The target is the bacterial ATP-dependent Clp protease adapter protein ClpS.

Target sequence: MSKQKELFANEEIAEAEKTKLQPPPMYKVVLNNDDYTPMEFVVEVLQKFFGMDLDKATQVMLSVHYSGKGVCGTFTAEIAETKVVQVNTYARNNEHPLLCTMEKA

Starting nanobody, numbered sequentially along the chain: QLQLVESGGGLVQAGGSLRLSCTASGSARLMGWFRQGPGKEREFVASIDVRGGSTYYADSVKGRFTISRDNAKNTLYLQMNSLKSEDTAVYYCAADKDAGGIGSEIHWGKGTRVTVSS

Modelled complex:
């Protein structure tokens, strides 16, 4: 009893430790440019949903403007999905076409 | 429409300095400098919001480069100090006239070449 239970417990502990030690898959949350969304709105989104100060939010906004894309942050899949939904919903409620997407990091 | 003419590029030894200029044919809301090194994509160097005077820099140039503007002359400057071989590139002036939408039109100059020798 105890030897067999110790073997199963050891295997479960080892599998749990392996799972805990492996980094989860990470995703970039990305803002994409368009012709209509105001630059000030993009800065607002970055501050509101990604906790950026004005300087950082402005740098990311400029990346969207000049390069077509701006990385808002890197998150686990579930958090990234939540951010994408939150940003897109907020943009549509404010009548802007701003598109937030996610992609594997 | 909006015309941008860069000048001030050249050959300089590592540790030296250069000052780039960009004269614009009209006013712009955002202006900046970009560069493209051999075999590399064009990368951001510095930008200035003409109205508020706020400046932004790539990490690779902070503390060495200074962007500024002379409003009376419609001229953008990039003072480049402590130059490194990695700064070798064609430097482009860029401007956004109205800064309307996030994808608003960007006007580019033809570029000025900077070569930093070791």
């Amino acid at each position: 009893m105890s030897k067999q239970k110790e073997l199963f417990a050891n295997e479960e502990i080892a599998e749990a430790e392996k799972t805990k030690l492996q980094p989860p898959p990470m995703y970039k949350v990305v803002l994409n440019n368009d012709d209509y969304t105001p630059m000030e709105f993009v800065v607002e989104v970055l501050q509101k949903f990604f906790g950026m100060d004005l300087d950082k939010a402005t740098q990311v906004m400029l990346s969207v403007h000049y390069s077509g894309k701006g990385v808002c942050g890197t998150f686990t899949a579930e958090i990234a999905e939540t951010k994408v939904v939150q940003v897109n919903t907020y943009a549509r409620n404010n009548e802007h076409p701003l598109l937030c997407t996610m992609e594997k990091a | 429409q909006l015309q941008l003419v860069e000048s001030g590029g050249g050959l300089v030894q590592a540790g030296g300095s250069l000052r780039l200029s960009c004269t614009a044919s009209g006013s712009a809301r955002l202006m900046g400098w970009f560069r493209q090194g051999p075999g590399k994509e064009r990368e951001f160097v510095a930008s200035i919001d003409v109205r508020g005077g706020s400046t932004y820099y790539a990490d690779s140039v902070k503390g060495r480069f200074t962007i500024s503007r002379d409003n009376a002359k419609n001229t953008l400057y990039l003072q480049m100090n402590s130059l490194k071989s990695e700064d070798t590139a064609v430097y482009y002036c860029a401007a956004d006239k109205d800064a309307g939408g996030i994808g608003s039109e960007i006007h580019w100059g033809k570029g000025t070449r900077v070569t930093v020798s070791s």

All structures here are models, and every effect on binding is a computed estimate that no experiment has checked.

## Mutant 1: position 102

The swap is Ile102 to Phe. The binder's Ile102 sits among target Asn33, Asp34, Val42, Met61, Val64 and His65, and its backbone hydrogen-bonds to Thr37 and His65. Seemingly, the mutant's predicted affinity is lower than that of the starting design, which remains the parent sequence. The model cannot place the mutant with confidence. A rigid aromatic ring may fit poorly in the pocket that holds Ile.

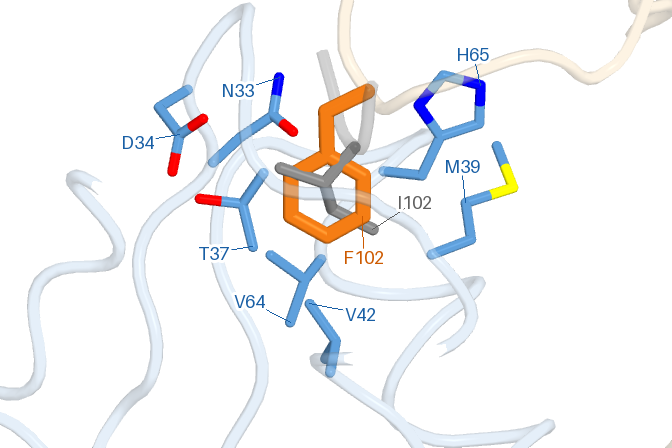
Ile102 to Phe, with the old side chain in gray, the new one in orange and target residues, including Asn33, Val42 and His65, in blue. In every panel, a dashed line is a polar contact in that particular model; the text goes by what most predictions agree on, which may be fewer bonds.

## Mutant 2: positions 96, 99, 100 and 106

This mutant combines Asp96 to Ile, Ala99 to Phe, Gly100 to Ile and Ile106 to His. Binder Asp96 hydrogen-bonds to target His65, and Ile106 rests against target His65 and Tyr66. Ala99 touches target Met39, while Gly100 skims target Thr37, Pro38 and Met39. The computed binding call is a large loss, and no reliable pose emerges. Removing a polar partner of His65 could hurt, as could crowding the loop, but the effects cannot be separated.

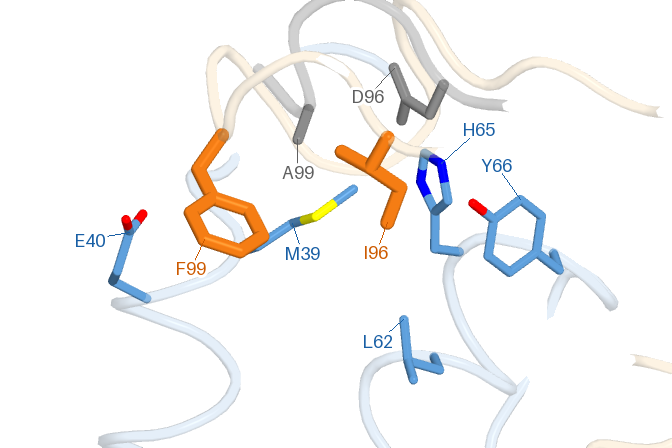
Asp96 to Ile and Ala99 to Phe, with target Met39, Glu40, Leu62, His65 and Tyr66.

## Mutant 3: positions 51, 102, 104 and 106

The swaps are Arg51 to Ala, Ile102 to Leu, Ser104 to Arg and Ile106 to Val. In the binder, Arg51 has no lasting contact, Ile102 fills the pocket, Ser104 grazes target Met39 and His65, and Ile106 meets target His65 and Tyr66. Together, these changes decrease the binder's predicted affinity. The new contacts are uncertain. Leu branches differently from Ile and may match the pocket less well, though the other swaps could also matter.

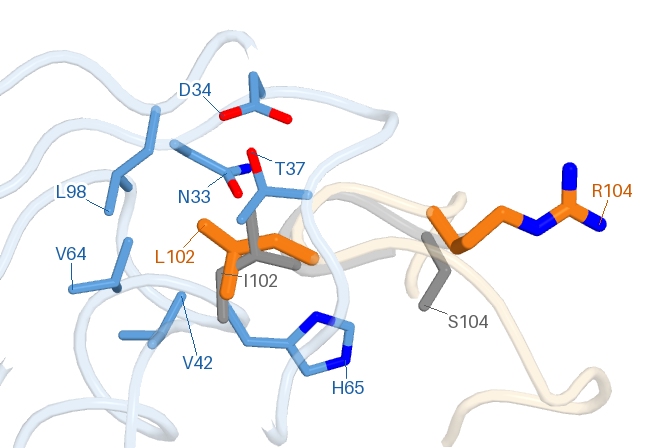
Ile102 to Leu and Ser104 to Arg, with target residues including Asp34, Val42 and His65.

## Mutant 4: positions 99 and 102

Ala99 to Phe and Ile102 to Thr change the binder residues that lie against target Met39 and inside the pocket, respectively. The mutant's modelled affinity appears far lower than that of the parent sequence. Its bound position is unresolved. Thr would bring a hydroxyl and less bulk into a largely hydrophobic space, and Phe99 may add crowding.

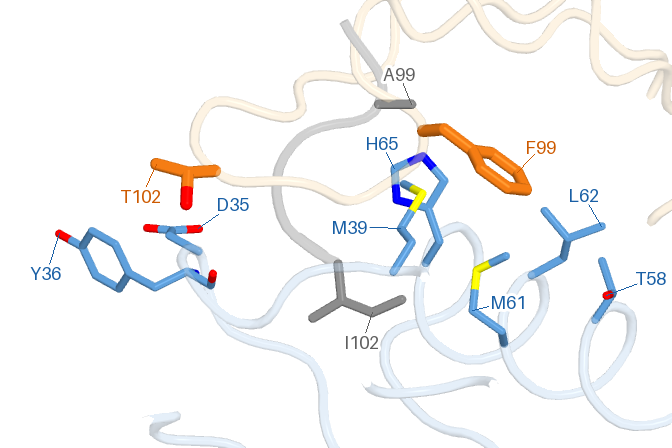
Ile102 to Thr and Ala99 to Phe, laid onto the parent's pose, with target residues including Met39, Met61 and His65.

## Mutant 5: position 29

Arg29 to Phe replaces a binder residue that only brushes target Glu40. The predicted binding call for this swap is a loss. The model settles on no dependable pose, and so light a contact hardly explains the result. One possibility is that a positive charge near Glu40 helps even without close packing.

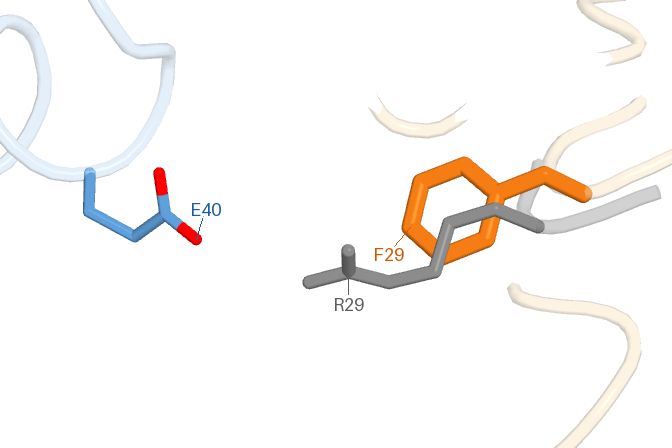
Arg29 to Phe beside target Glu40.

## Mutant 6: positions 31, 56, 96 and 102

Here the swaps are Met31 to Tyr, Tyr56 to Phe, Asp96 to Tyr and Ile102 to His. Binder Met31 just reaches target Tyr66, Tyr56 lies against target Thr58 and Leu62, Asp96 bonds to target His65, and Ile102 occupies the pocket. Within the binder, this set sharply decreases expected affinity. No trustworthy contacts can be read from the model. A polar ring in the pocket and the loss of Asp96 are both plausible causes.

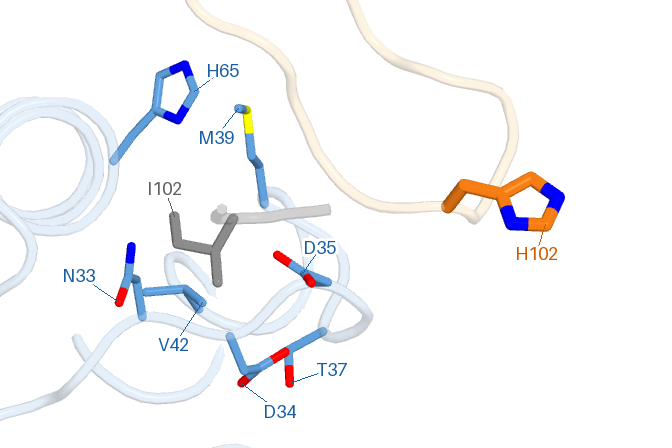
Ile102 to His, laid onto the parent's pose, with target residues including Asp34, Thr37 and His65.

## Mutant 7: position 103

Gly103 to Ser adds a side chain where the binder's backbone hydrogen-bonds to that of target Asp34. Compared with the parent sequence, the mutant's predicted affinity is much lower. It cannot be placed reliably on the target. The loop may need a backbone shape that Gly adopts easily, or there may be no room for a side chain.

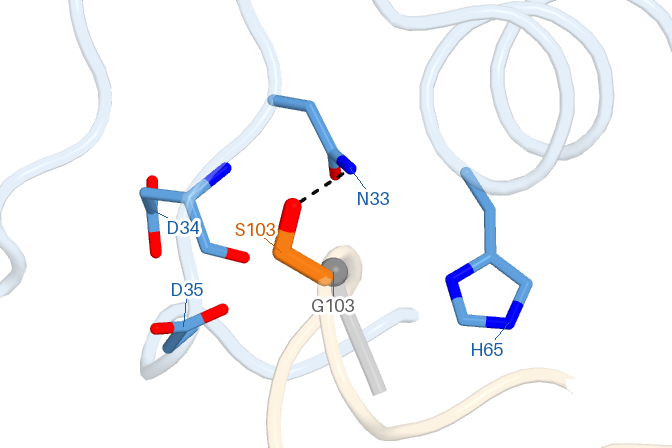
Gly103 to Ser, with target Asn33, Asp34, Asp35 and His65.

## Mutant 8: position 102

Ile102 to Val trims one carbon from the binder side chain that reaches target Val42, Met61 and Val64. The modelled binding call is a large loss, with the pose left in doubt. Val keeps the branching and hydrophobic character of Ile, which suggests that the pocket also needs its full length.

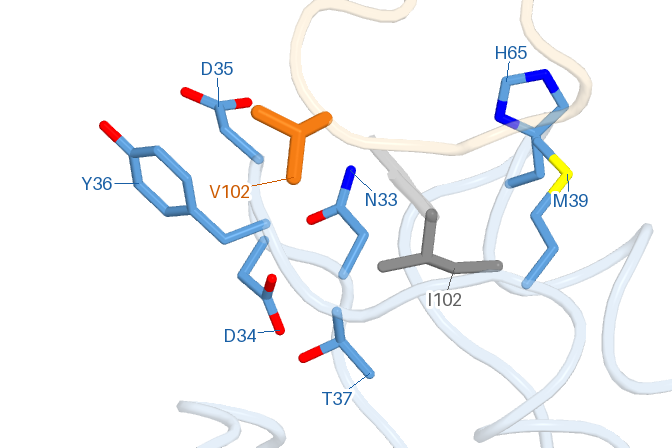
Ile102 to Val, laid onto the parent's pose, with target residues including Asn33, Thr37 and Met39.

## Mutant 9: positions 101 and 102

Gly101 to Tyr is paired with Ile102 to Tyr. Binder Gly101 passes lightly over target Asp34 through Thr37 and Met39, just before Ile102 enters the pocket. The two changes greatly decrease the binder's computed affinity, and the model finds no convincing arrangement. Adjacent aromatic rings are probably too bulky here, although neither swap is tested alone.

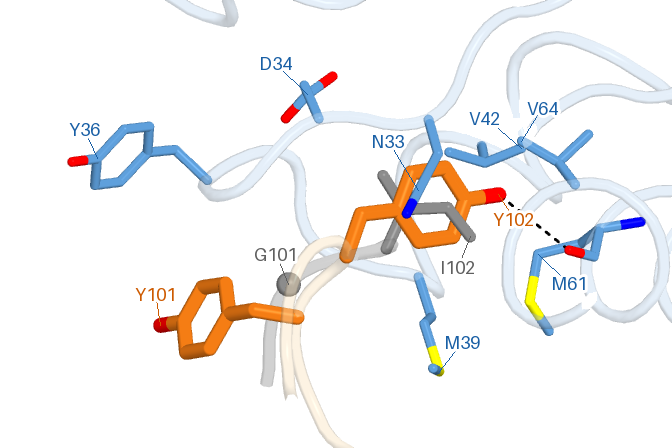
Ile102 to Tyr and Gly101 to Tyr, with target residues including Tyr36, Met39 and Met61.

## Mutant 10: positions 101 and 104

The swaps are Gly101 to Pro and Ser104 to Tyr. Both binder residues make only glancing contact, Gly101 along the pocket's rim and Ser104 with target Met39 and His65. The mutant's predicted affinity seems far lower than that of the parent sequence. Its contacts remain undefined. Pro could restrict the loop's backbone, and Tyr could obstruct its approach to the target.

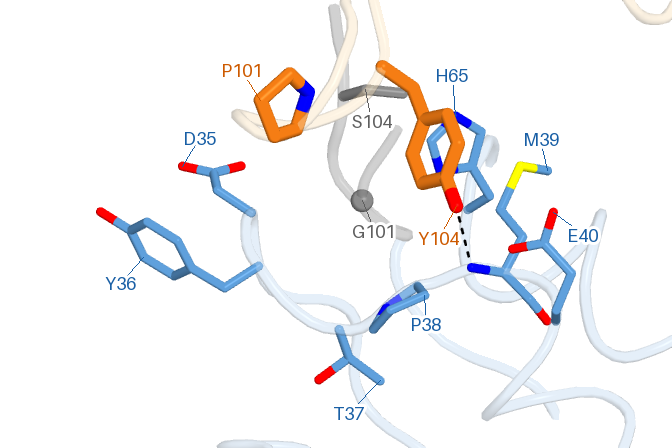
Ser104 to Tyr and Gly101 to Pro, with target Asp35 through Glu40 and His65.

## Mutant 11: positions 30 and 31

Leu30 to Phe comes with Met31 to Glu. Binder Leu30 leans on target Met39, and Met31 scarcely reaches target Tyr66. The predicted binding call is a large gain, and this mutant becomes the parent sequence.

Phe30 now spans target Met39, Met61, Leu62 and His65. Binder Glu31 and Gly32 make backbone hydrogen bonds to target Tyr66, which binder Ser47 also touches and hydrogen-bonds to. Binder Ala99 loses contact with target Met39. The ring plausibly covers a hydrophobic patch that Leu only partly reaches, but the gain belongs to the two swaps together.

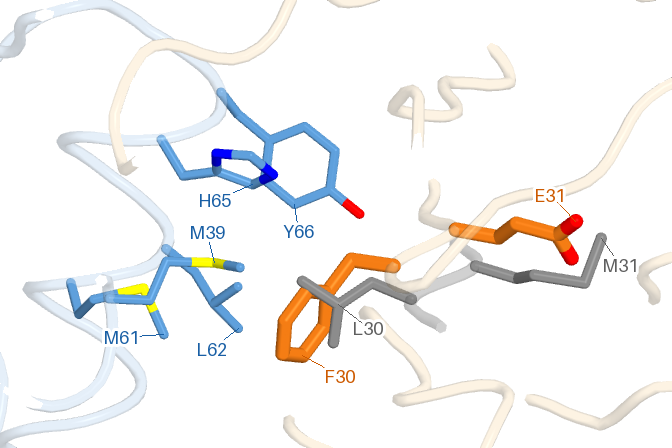
Leu30 to Phe and Met31 to Glu, with target Met39, Met61, Leu62, His65 and Tyr66.

## Mutant 12: positions 30 and 102

This mutant carries Phe30 to Leu and Ile102 to Met. Binder Phe30 covers the patch around target Leu62, while Ile102 fills the pocket, now also pressing on target Thr37 and Met39. Within the binder, the pair strongly decreases modelled affinity. No pose is well supported. Reduced cover of the patch and a more flexible pocket residue may both contribute.

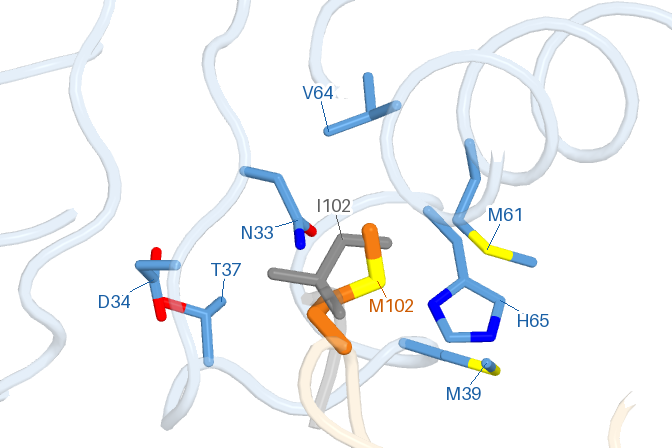
Ile102 to Met, with target residues including Thr37, Met39, Met61 and Val64.

## Mutant 13: position 31

Glu31 to Asp shortens a binder residue whose backbone hydrogen-bonds to target Tyr66. Seemingly, the mutant's computed affinity is higher than that of the parent sequence, so Asp31 is carried forward.

Asp31 only grazes target Tyr66, and binder Gly32 and Ser47 lose their hydrogen bonds to it. Binder Phe30 gives up target His65 for packing and a backbone hydrogen bond with Tyr66, while binder Phe44 meets target Gln59. The benefit may come from this resettling of the neighbours, since Asp31 itself touches so little.

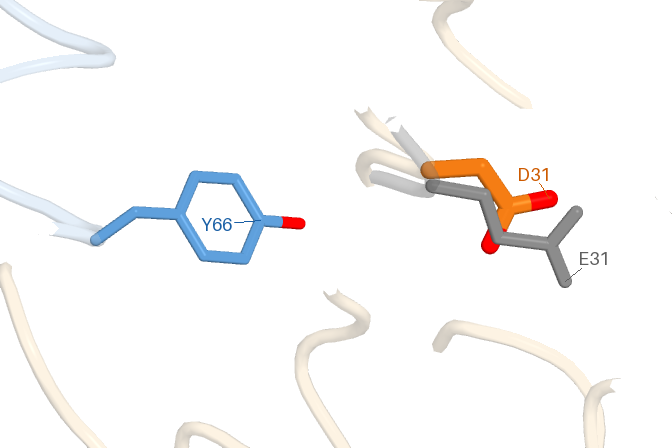
Glu31 to Asp beside target Tyr66.

## Mutant 14: position 102

Ile102 to Met is now the only swap. Binder Ile102 contacts target Asn33, Thr37, Val42, Met61, Val64 and His65, and its backbone bonds to those of Asp34, Asp35 and Thr37. The computed binding call is a large loss.

Met102 still occupies the pocket and adds target Met39, but it loses Asn33 and the bond to Asp34. Elsewhere, binder Arg29 leaves target Met39, binder Ser104 leaves target Asp35, and binder Asp96 gains contact with target Tyr66. An unbranched side chain may brace the loop less well than Ile.

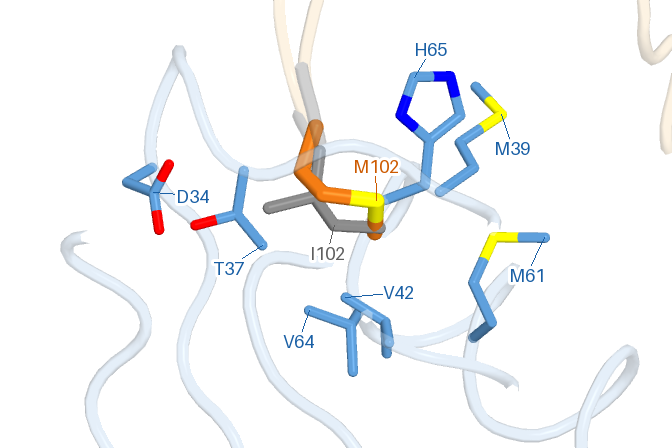
Ile102 to Met, with target residues including Asp34, Val42, Met61 and His65.

## Mutant 15: positions 30, 102, 104 and 106

The swaps are Phe30 to Leu, Ile102 to Leu, Ser104 to Thr and Ile106 to Val. In the binder, Phe30 covers the hydrophobic patch, Ile102 holds the pocket, Ser104 touches target Asp35, and Ile106 lies on target His65 and Tyr66. Together, these changes greatly decrease predicted affinity. The bound arrangement is unclear. Each swap is chemically mild, but earlier mutants make positions 30 and 102 the likeliest sources of the loss.

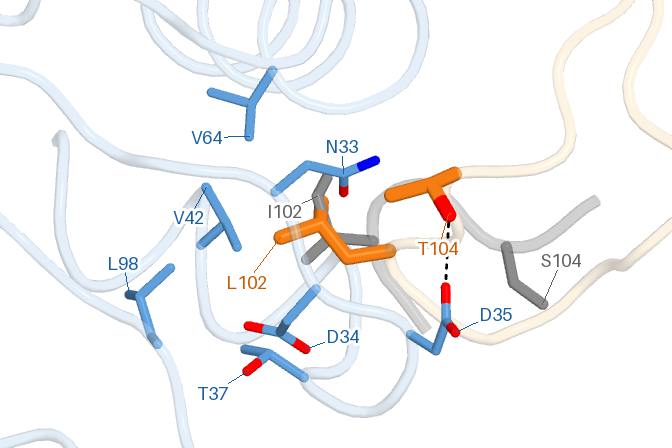
Ile102 to Leu and Ser104 to Thr, with target residues including Asp35, Thr37 and Val42.

## Mutant 16: positions 31, 52, 105 and 106

This mutant combines Asp31 to Glu, Gly52 to Ser, Glu105 to Asp and Ile106 to Val. Binder Asp31 brushes target Tyr66, Gly52 and Glu105 have no persistent contacts, and Ile106 rests on target His65 and Tyr66. The mutant's predicted affinity appears higher, and it replaces the parent sequence.

Val106 keeps the partners of Ile, Glu31 touches Tyr66 only lightly, and Ser52 and Asp105 stay out of steady contact. Binder Tyr56 gains target Asp55, binder Gly100 forms a backbone hydrogen bond with target Met39, and binder Arg29 leaves Met39. Contacts at the swapped positions do not explain the gain, which may reflect a shift in the loops. Because Asp31 outranks Glu when compared alone, the return to Glu cannot be assumed to help.

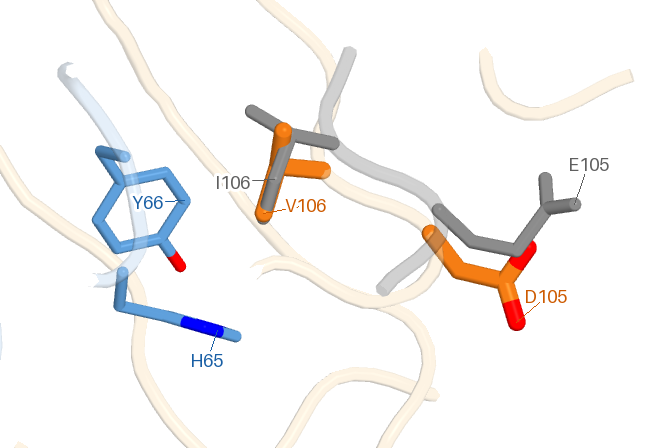
Ile106 to Val and Glu105 to Asp, with target His65 and Tyr66.

## Mutant 17: positions 51 and 101

Arg51 to Phe accompanies Gly101 to Arg. Binder Arg51 has no stable partner on the target, and Gly101 skims target Asp35, Tyr36, Thr37, Met39 and His65. The modelled binding call is a large loss.

Phe51 likewise finds no partner. Arg101 lies against target Tyr36 and Pro38 and hydrogen-bonds to the Tyr36 backbone. Binder Ile102 gains packing with target Asp34 and Met39 but loses its backbone bond to Asp34. The salt bridges from binder Arg29 to target Glu40 and from binder Lys62 to target Asp55 also disappear. The new contacts may come at the cost of shifting the binder, though neither swap is isolated.

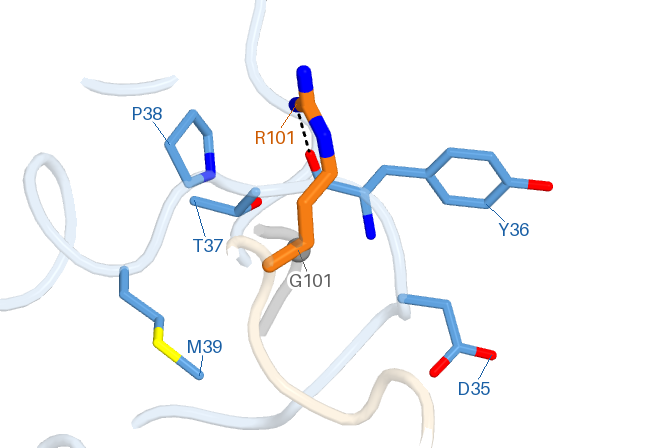
Gly101 to Arg, with target Asp35, Tyr36, Thr37, Pro38 and Met39.

## The resulting design

Mutant 16 is the best design overall, with predicted binding far stronger than that of the start and a confidently modelled interface. It carries Leu30 to Phe, Met31 to Glu, Gly52 to Ser, Glu105 to Asp and Ile106 to Val.

Final sequence: QLQLVESGGGLVQAGGSLRLSCTASGSARFEGWFRQGPGKEREFVASIDVRSGSTYYADSVKGRFTISRDNAKNTLYLQMNSLKSEDTAVYYCAADKDAGGIGSDVHWGKGTRVTVSS

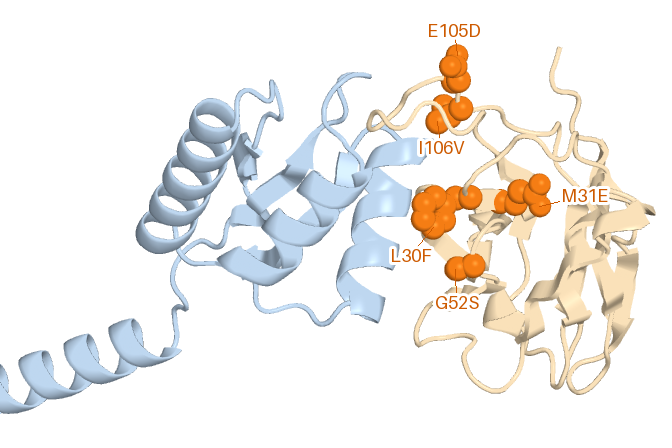
The final complex, with the target in pale blue, the binder in pale orange and the side chains that differ from the start as orange spheres.

## What the predictions favor

Above all, the predictions favor Ile at binder position 102, with its side chain among target Val42, Met61 and Val64 and its backbone bonded to target Asp34, Asp35 and Thr37. Hydrophobicity alone seems insufficient: Phe, Val and Met each fare worse as single swaps, and Leu, Thr, His and Tyr appear only in losing combinations. The flanking binder residues are best left as Gly, with direct evidence at 103 and evidence from paired swaps at 101.

The models also favor an aromatic ring at binder position 30, over target Met39, Met61, Leu62 and Tyr66, together with an acidic residue at 31. Around target His65 and Tyr66, the preferred binder offers a hydrogen bond from Asp96, a branched hydrophobic Val or Ile at 106, and the rings of Phe34 and Trp108. Binder Phe44 and Tyr56 extend the packing along the target's helix, while the positive charges of binder Arg29 and Lys62 pair with target Glu40 and Asp55.

The changes to avoid, on these predictions, are reshaping binder Ile102, adding bulk to the glycines beside it and trading Arg29 for a hydrophobic ring. Replacing Asp96 or shrinking Phe30 also looks risky, although both are tested only alongside other swaps.